# Shaping a minibinder for a Pseudonocardia CBS domain protein

A proline at the start of a helix is the landmark of this site, offering its nonpolar ring for a binder to close around. It belongs to a CBS domain-containing protein from Pseudonocardia, the target of a 72-residue minibinder. All structures and outcomes here come from computer prediction, not from an assay.

Target sequence: MTDHEVRLAARPETADDDPLVRTLMTRRLLGIVSGAPIPVALQLMADGVVRHLPVMDGDRCVALVGETDLLKSLVRRALTVADVCRPAPAVRPGDRRSTAAQVMAAAATDAVVVVDGDRLVGIVTATDLVRSLAAR

Starting binder: MSIKIRPLRLLTEEDAKNFEKNPEAFKKFKKYFKKYLGYKVKLSDDDYRFLFKLWVAAYRKEKPYGFELEIE

In silico complex, binder last:
């Protein structure tokens, strides 16, 4: 009774309860350089309707800047993204949704970058995680 | 898997023309940013003028600061 019931409950519809990051990540990205002045970063976020920008050196992501950090920087008259950006918490495309959530929680952030080797391939936001959960 | 990198030009040549003596440039800048920032943070006119100086300086360097990244 118990073993047969466990096998039936475990197999069909729960196969992807924790989907791969590559299936839920945002692939259309806007990036910025560290030397960008604060108002340029804000303009890019406003125009692109995004709240996070990977900070890029070529095709490599070297940091992450968020809208909240940019807004806080206005009172201290910060000059550039370099004055504001933080280390980018990262996951891989083959990681699971739960891993992305754990990394966000550990870093106290609502976005992580997705890297494949040295290259940025996507971003996962807290909104992406919620959307993925809602699609179950 | 490949990545196409496309530089984004956020400023126009019309925006650059006579910035110091063109009150319309600052007015357009402030209107744009006030619409975006207005409920998120309170800024003084001096704060907007500071941001405008940074924004103008960015245009004069004539290089892209932002990029669109497209992952196939």
């Amino acid at each position: 009774m118990t073993d047969h019931e466990v096998r039936l409950a475990a197999r069909p519809e729960t196969a992807d309860d924790d989907p791969l990051v590559r299936t839920l990540m945002t692939r259309r990205l806007l990036g910025i350089v560290s030397g960008a002045p604060i108002p340029v970063a804000l303009q890019l976020m406003a125009d692109g309707v995004v709240r996070h920008l990977p900070v890029m050196d070529g095709d490599r992501c070297v940091a992450l800047v968020g809208e909240t950090d940019l807004l806080k920087s206005l009172v201290r008259r910060a000059l550039t993204v370099a004055d504001v950006c933080r280390p980018a918490p990262a996951v891989r495309p083959g990681d699971r949704r739960s891993t992305a959530a754990q990394v966000m929680a550990a870093a106290a952030t609502d976005a992580v970058v997705v890297v494949d080797g040295d290259r940025l391939v996507g971003i996962v936001t807290a909104t992406d995680l919620v959307r993925s959960l809602a699609a179950r | 898997m490949s990545i196409k990198i496309r530089p984004l030009r956020l400023l126009t040549e019309e925006d650059a023309k006579n910035f110091e003596k063109n009150p319309e440039a600052f007015k357009k800048f402030k209107k744009y940013f006030k619409k975006y920032l207005g409920y998120k943070v309170k800024l003084s006119d001096d704060d907007y003028r500071f941001l405008f100086k940074l924004w103008v300086a960015a245009y004069r360097k004539e290089k892209p600061y932002g990029f669109e990244l497209e992952i196939e």

The binder's second and third helices surround that proline, target Pro39, with Phe33, Leu51, Leu54 and Trp55. Its second strand pairs with the target backbone at Leu29 and Gly31. Substitutions are always in the binder, and each mutant is built on and compared with the best design so far.

Mutant 1. Ile3Phe/Leu54Lys/Ala58Met changes a first-strand contact with target Arg119 and two third-helix residues: Leu54, against target Pro39 and Leu79, and Ala58, against target Pro37. Predicted affinity falls sharply. The binder cannot be placed reliably, perhaps because lysine brings a charge into a nonpolar patch.

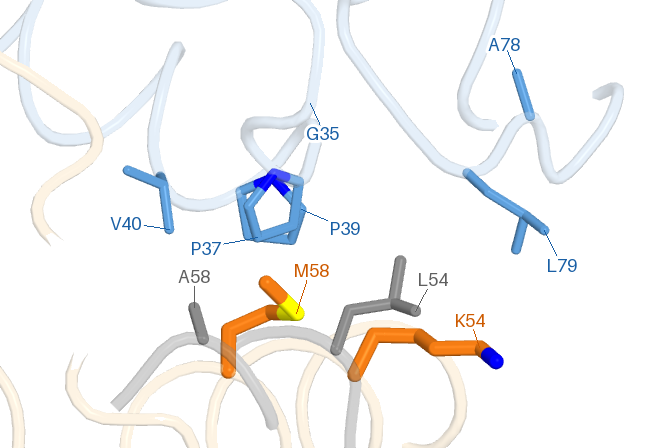
Leu54Lys/Ala58Met near target Pro37, Pro39 and Leu79, with old side chains gray, new ones orange and target residues blue. Only one of the repeated predictions is pictured each time, with dashes for its possible hydrogen bonds; the text counts only contacts that most of the models share.

Mutant 2. Gly66Pro/Phe67Leu/Glu72Asp alters the second strand and tail. Gly66 only grazes the target, Phe67 bonds to the backbone of target Gly31 and touches Ile32 and Val33, and Glu72 has no lasting partner. Predicted binding is improved, and all three substitutions are carried forward. Pro66 rests on target Val40 and Leu44, Leu67 keeps the backbone bond and reaches target Met56, and Asp72 brushes target Arg27. Proline plausibly adds nonpolar contact while stiffening the chain, though its share of the gain is not isolated.

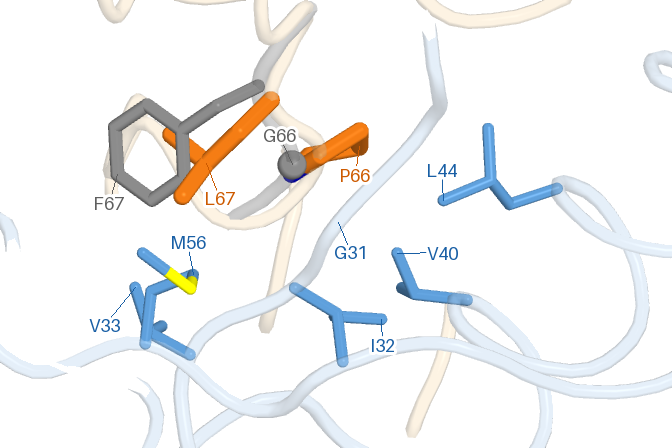
Gly66Pro/Phe67Leu beside target Gly31, Ile32, Val40, Leu44 and Met56.

Mutant 3. Ile3Leu/Tyr32Glu/Tyr65Gly replaces an isoleucine touching target Asp59 and Leu120, along with two tyrosines. Second-helix Tyr32 lies on target Gln43 and hydrogen-bonds to target Asp47, while loop residue Tyr65 covers target Val33 and Gly35 through Pro37. The modelled interaction gets much weaker. Leu3 still touches target Asp59, Gly65 retains only the backbone bond to target Val33, and Glu32 disengages. A glutamate may be unwelcome so near the target's acidic Asp47.

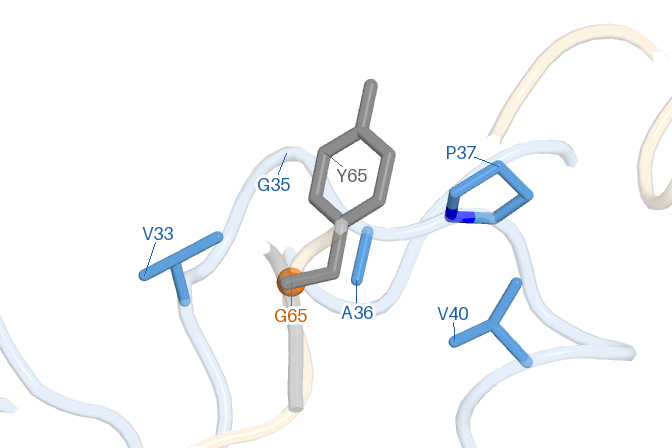
Tyr65Gly beside target Val33, Gly35, Ala36 and Pro37.

Mutant 4. Tyr32Lys/Tyr65Gly/Glu70Asp removes the same tyrosines and shortens a second-strand glutamate that pairs with target Arg28. The calculation strongly disfavors it. Lys32 forms a salt bridge with target Asp47, Gly65 makes only glancing contact, and Asp70 loses its partner. The new charge pair may be a poor exchange for an aromatic ring on target Gln43, although the other losses could also matter.

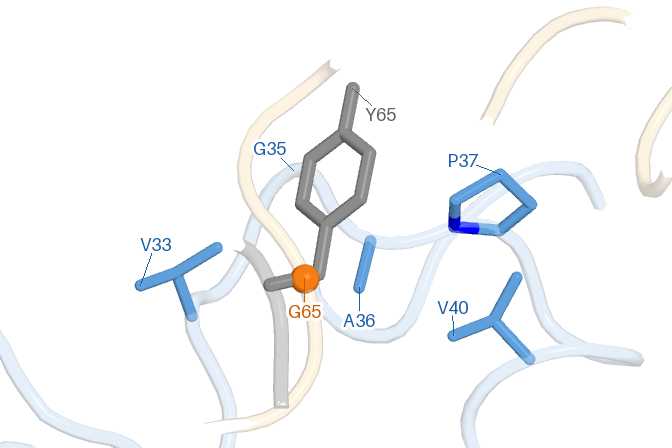
Tyr65Gly with target Val33, Ala36, Pro37 and Val40.

Mutant 5. Leu10Phe/Tyr36Asn/Glu70Ala changes a loop contact with target Gln43, the bridge to target Arg28, and second-helix Tyr36, which lies on target Leu42 and Ala46 and hydrogen-bonds to Glu67. This mutant is predicted to bind far more weakly. Phe10 and Ala70 make no stable contact, and Asn36 touches only target Ala46. Asparagine is probably too short to span both the nonpolar surface and the acid beyond.

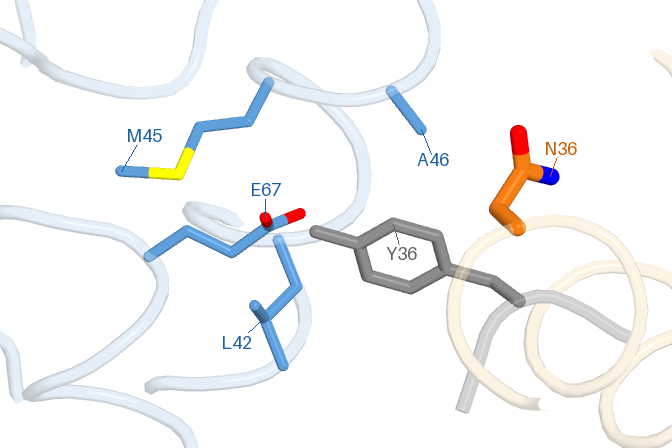
Tyr36Asn facing target Leu42, Met45, Ala46 and Glu67.

Mutant 6. Leu11Pro/Lys28Arg/Tyr65Gly changes loop and second-helix residues with no lasting target contact, and removes the ring that covers target Val33 and Pro37. Predicted affinity rises, and this becomes the best design so far. Pro11 skims target Asp47, Arg28 stays free, and Gly65 keeps its backbone bond. Binder Tyr32 gains a hydrogen bond to the backbone of target Gln43, and binder Glu68 replaces Glu70 as the partner of target Arg28. The Tyr65 ring is thus dispensable here, which suggests that losing Tyr32 was the greater cost in mutants 3 and 4.

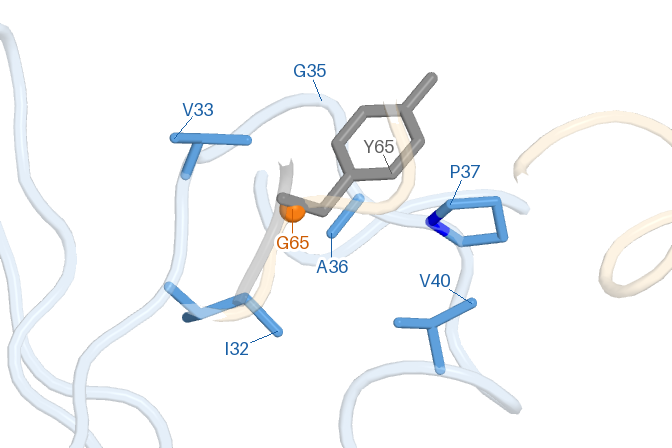
Tyr65Gly alongside target Ile32, Val33, Ala36 and Pro37.

Mutant 7. Ile3Leu/Leu37Ile/Glu62Gly reshapes Ile3, on target Asp59, and second-helix Leu37, on target Leu74, and trims a noncontacting loop residue. Predicted binding is reduced. Leu3 keeps its partner, Ile37 shifts to target Leu71, and target Arg28 returns to binder Glu70. Isoleucine branches close to the backbone and may suit this helix less well.

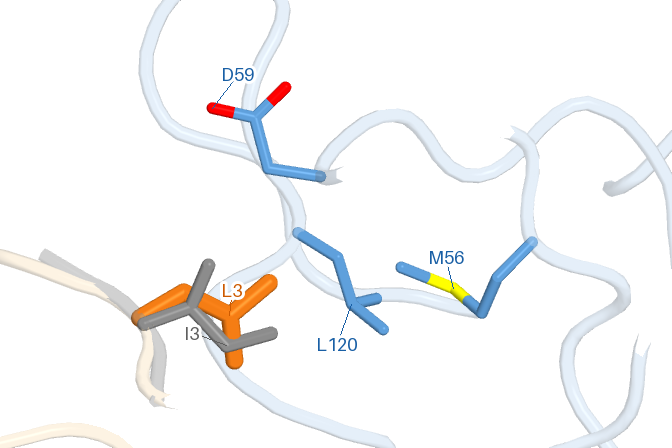
Ile3Leu near target Met56, Asp59 and Leu120.

Mutant 8. Asn18His/Lys30Leu/Leu37Ile again changes the leucine on target Leu74, now with two residues outside the interface. Predicted affinity falls steeply. Ile37 again moves to target Leu71, His18 and Leu30 stay clear, and binder Phe33 loses target Gln43. The repeat casts suspicion on isoleucine, but the larger drop may involve its companions.

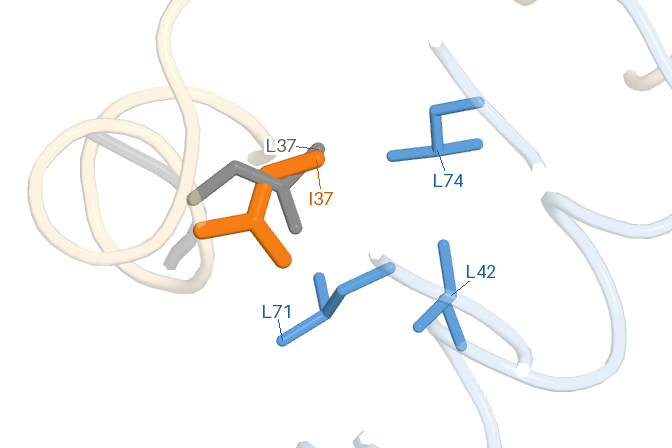
Leu37Ile among target Leu42, Leu71 and Leu74.

Mutant 9. Val56Ala/Ala57Ser/Arg60Ala changes third-helix residues that have no persistent target partner. The modelled interaction becomes much weaker. The replacements have none either, and binder Met1 slips off target Met25 and Val121. The contacts hardly explain so large a drop, and altered packing within the binder is one possibility.

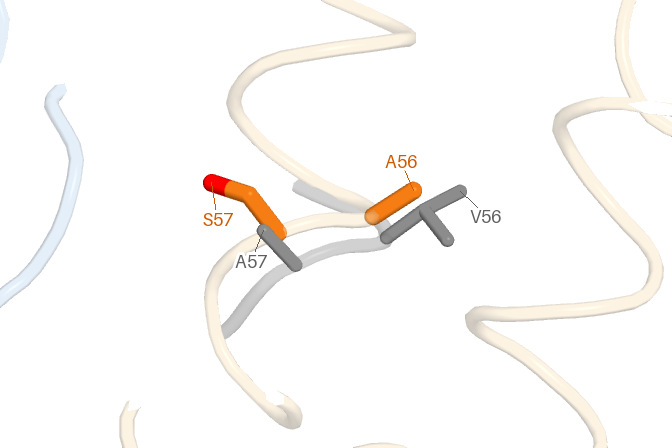
Val56Ala/Ala57Ser, with no target residue near enough to draw.

Mutant 10. Leu10Ile/Tyr36Lys/Asp47Trp alters the loop contact with target Gln43 and Leu44, the tyrosine bonded to target Glu67, and the binder's own Asp47, a third-helix residue paired with target Arg77. Predicted binding is greatly reduced, and no dependable complex emerges. Tryptophan cannot make the salt bridge, and lysine probably covers target Leu42 less well than a ring.

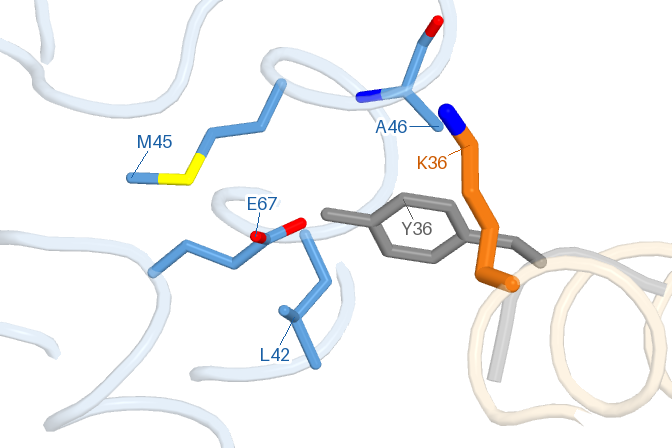
Tyr36Lys, overlaid on the earlier pose, near target Leu42, Ala46 and Glu67.

Mutant 11. Ile3Arg/Asp47Pro/Leu69Phe changes the partners of target Asp59 and Arg77, plus second-strand Leu69, which bonds to the backbone of target Leu29 and nestles among Leu29, Gly31 and Met56. It is heavily disfavored by the calculation. The binding geometry is uncertain, but a lost charge pair and a ring crowding the paired strands are plausible causes.

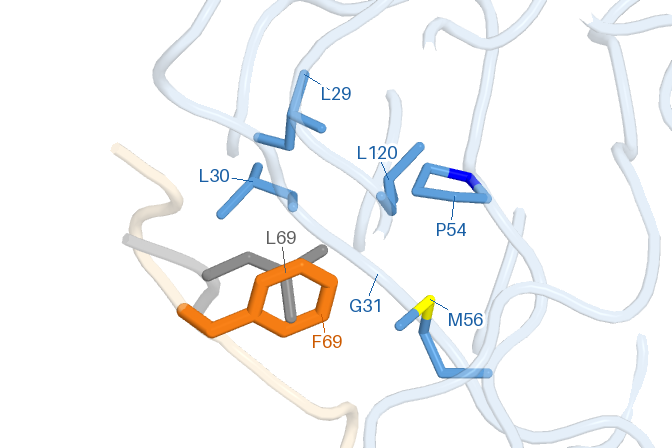
Leu69Phe among target Leu29, Gly31, Pro54 and Met56.

Mutant 12. Leu10Lys/Asp46Asn/Pro66Leu replaces Leu10 and Pro66, which both touch target Leu44, and a third-helix aspartate that grazes target Arg77. Predicted affinity drops a long way. Lys10 only skims target Gln43 and Asp47, Asn46 remains marginal, and Leu66 keeps proline's contacts while adding target Ile32. That extra contact may not repay the loss of proline's rigidity or of Leu10's nonpolar packing.

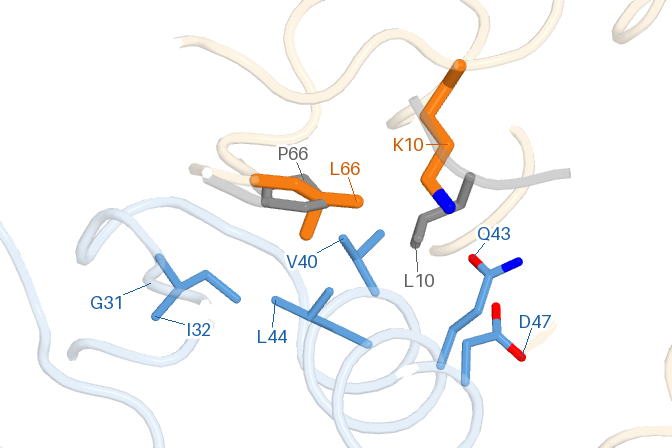
Leu10Lys/Pro66Leu near target Ile32, Val40, Gln43 and Leu44.

Mutant 13. Phe29Ile/Leu54Asp/Leu69Lys changes a second-helix ring that lightly touches target Pro39, and the leucines lying on target Pro39 and Met56. The mutant is expected to bind much more weakly. Its placement is unresolved, and the likely reason is the cost of stripping water from charged groups at two nonpolar patches.

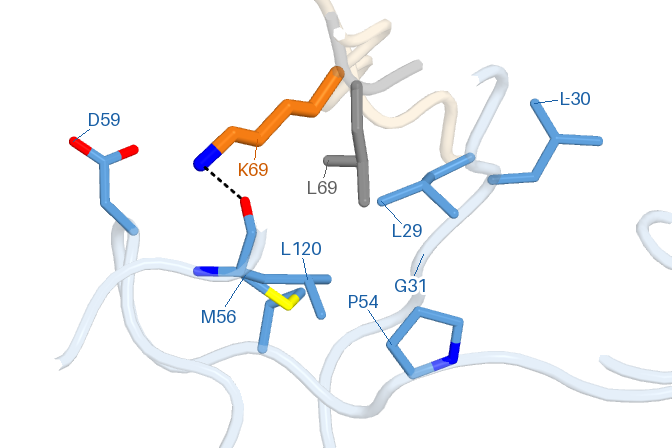
Leu69Lys near target Leu29, Gly31, Met56 and Asp59.

Mutant 14. Leu8Met/Leu43Ile/Asp47Glu alters a faint first-strand contact with target Leu30 and Leu44, a loop contact with target Leu74, and the bridge to target Arg77. The modelled interaction weakens greatly, leaving no trustworthy arrangement to inspect. Each substitution preserves chemical class, so side-chain length or branching presumably matters at one or more of these positions.

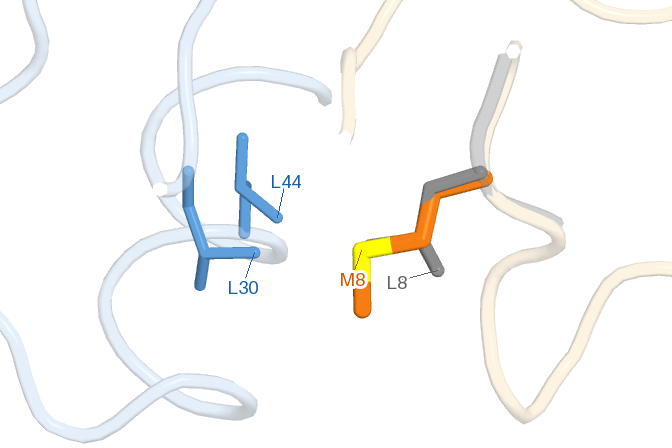
Leu8Met beside target Leu30 and Leu44.

Mutant 15. Tyr32Phe/Tyr59Phe/Leu69Asn removes the hydroxyls from tyrosines bonded to target Asp47 and Gln43, and makes the residue on target Met56 polar. Predicted binding is sharply reduced. No clear docking results, and both the missing hydrogen bonds and the lost nonpolar strand contact could contribute.

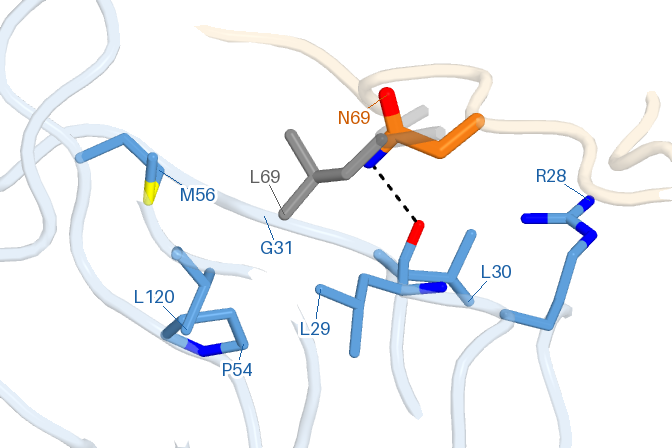
Leu69Asn near target Leu29, Gly31, Pro54 and Met56.

Mutant 16. Leu8Ile/Tyr36Phe/Leu69Tyr changes the light contact with target Leu30 and Leu44, the tyrosine reaching target Glu67, and the leucine on target Leu29 and Met56. Predicted affinity falls heavily. Phe36 stays on target Leu42 and Ala46 without the hydrogen bond, while Ile8 and Tyr69 have no stable partners. Tyrosine may be too bulky at position 69, where even the backbone pairing disappears.

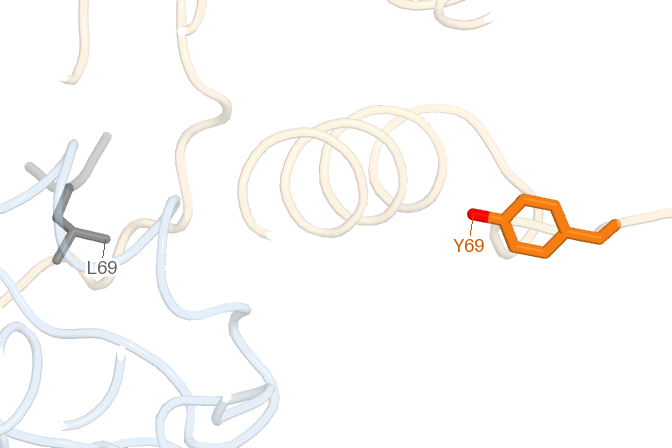
Leu69Tyr, with the old binder overlaid on the new pose and no target residue near enough to draw.

Mutant 17. Tyr36Ser/Pro66Glu/Glu68Tyr replaces the ring on target Leu42, the proline on target Val40 and Leu44, and the second-strand partner of target Arg28. The calculation strongly disfavors the combination and yields no settled complex. Serine probably leaves a gap, Glu66 would face nonpolar side chains, and Tyr68 lacks the charge for a salt bridge.

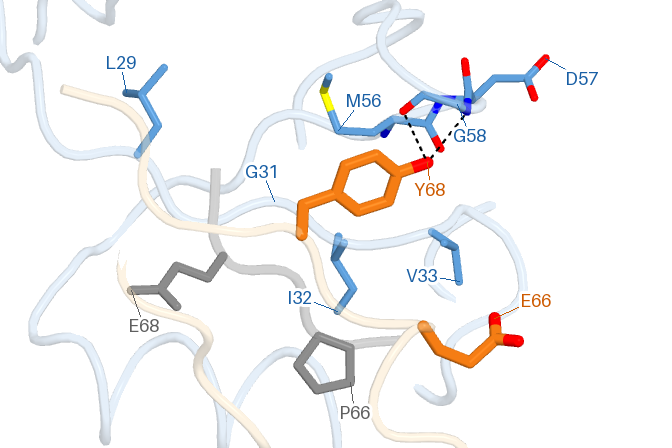
Pro66Glu/Glu68Tyr near target Leu29, Gly31, Ile32 and Met56.

Mutant 18. Tyr36Trp/Leu54Tyr/Leu69Trp enlarges the residues lying on target Leu42, Pro39 and Met56, respectively. It is predicted to bind far more weakly. With no reliable structure the cause is uncertain, but the larger rings may overfill spaces that the original side chains fit closely.

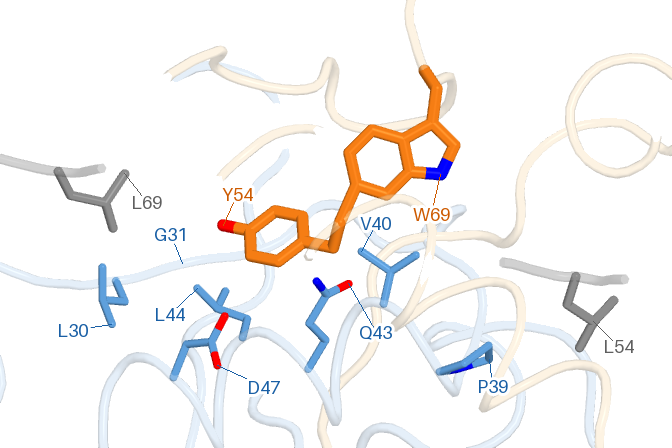
Leu54Tyr/Leu69Trp, overlaid on the earlier pose, with target Leu30, Gly31, Pro39 and Val40.

The best design overall is mutant 6, which carries Leu11Pro/Lys28Arg/Tyr65Gly on top of Gly66Pro/Phe67Leu/Glu72Asp and is predicted to bind more tightly than the starting binder.

Final binder: MSIKIRPLRLPTEEDAKNFEKNPEAFKRFKKYFKKYLGYKVKLSDDDYRFLFKLWVAAYRKEKPGPLELEID

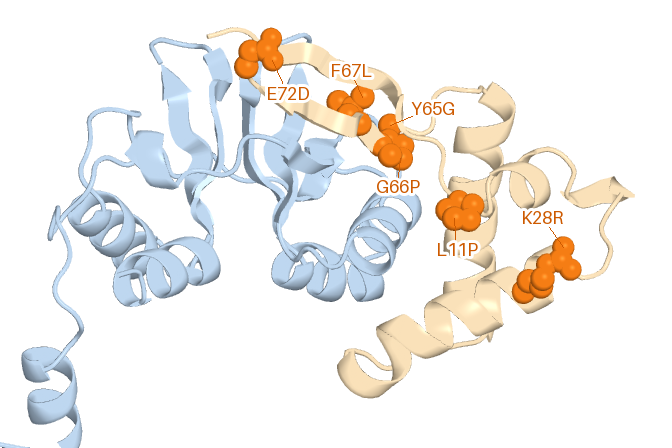
The final complex, with the target pale blue, the binder pale orange and side chains that differ from the start as orange spheres.

Because the substitutions come in groups, preferences at single positions are inferences. On the target's helices, the predictions favor a close nonpolar fit: binder Phe33, Leu51, Leu54 and Trp55 around target Pro39, and binder Leu37 and Leu43 on target Leu74. They favor tyrosines at binder positions 32 and 36, each supplying a ring for packing and a hydroxyl for a target acid. At the rim, binder Asp47, Lys40 and Glu68 meet target Arg77, Glu67 and Arg28, respectively.

Along the target's strand, the predictions favor backbone pairing from binder positions 65, 67, 69 and 71, with proline at 66 and leucines at 67 and 69, while glycine can suffice at 65. They disfavor designs that put charged or aromatic residues at 54 or 69, replace Tyr32 or Tyr36, exchange the binder's Asp47, or swap interface leucines for isoleucine.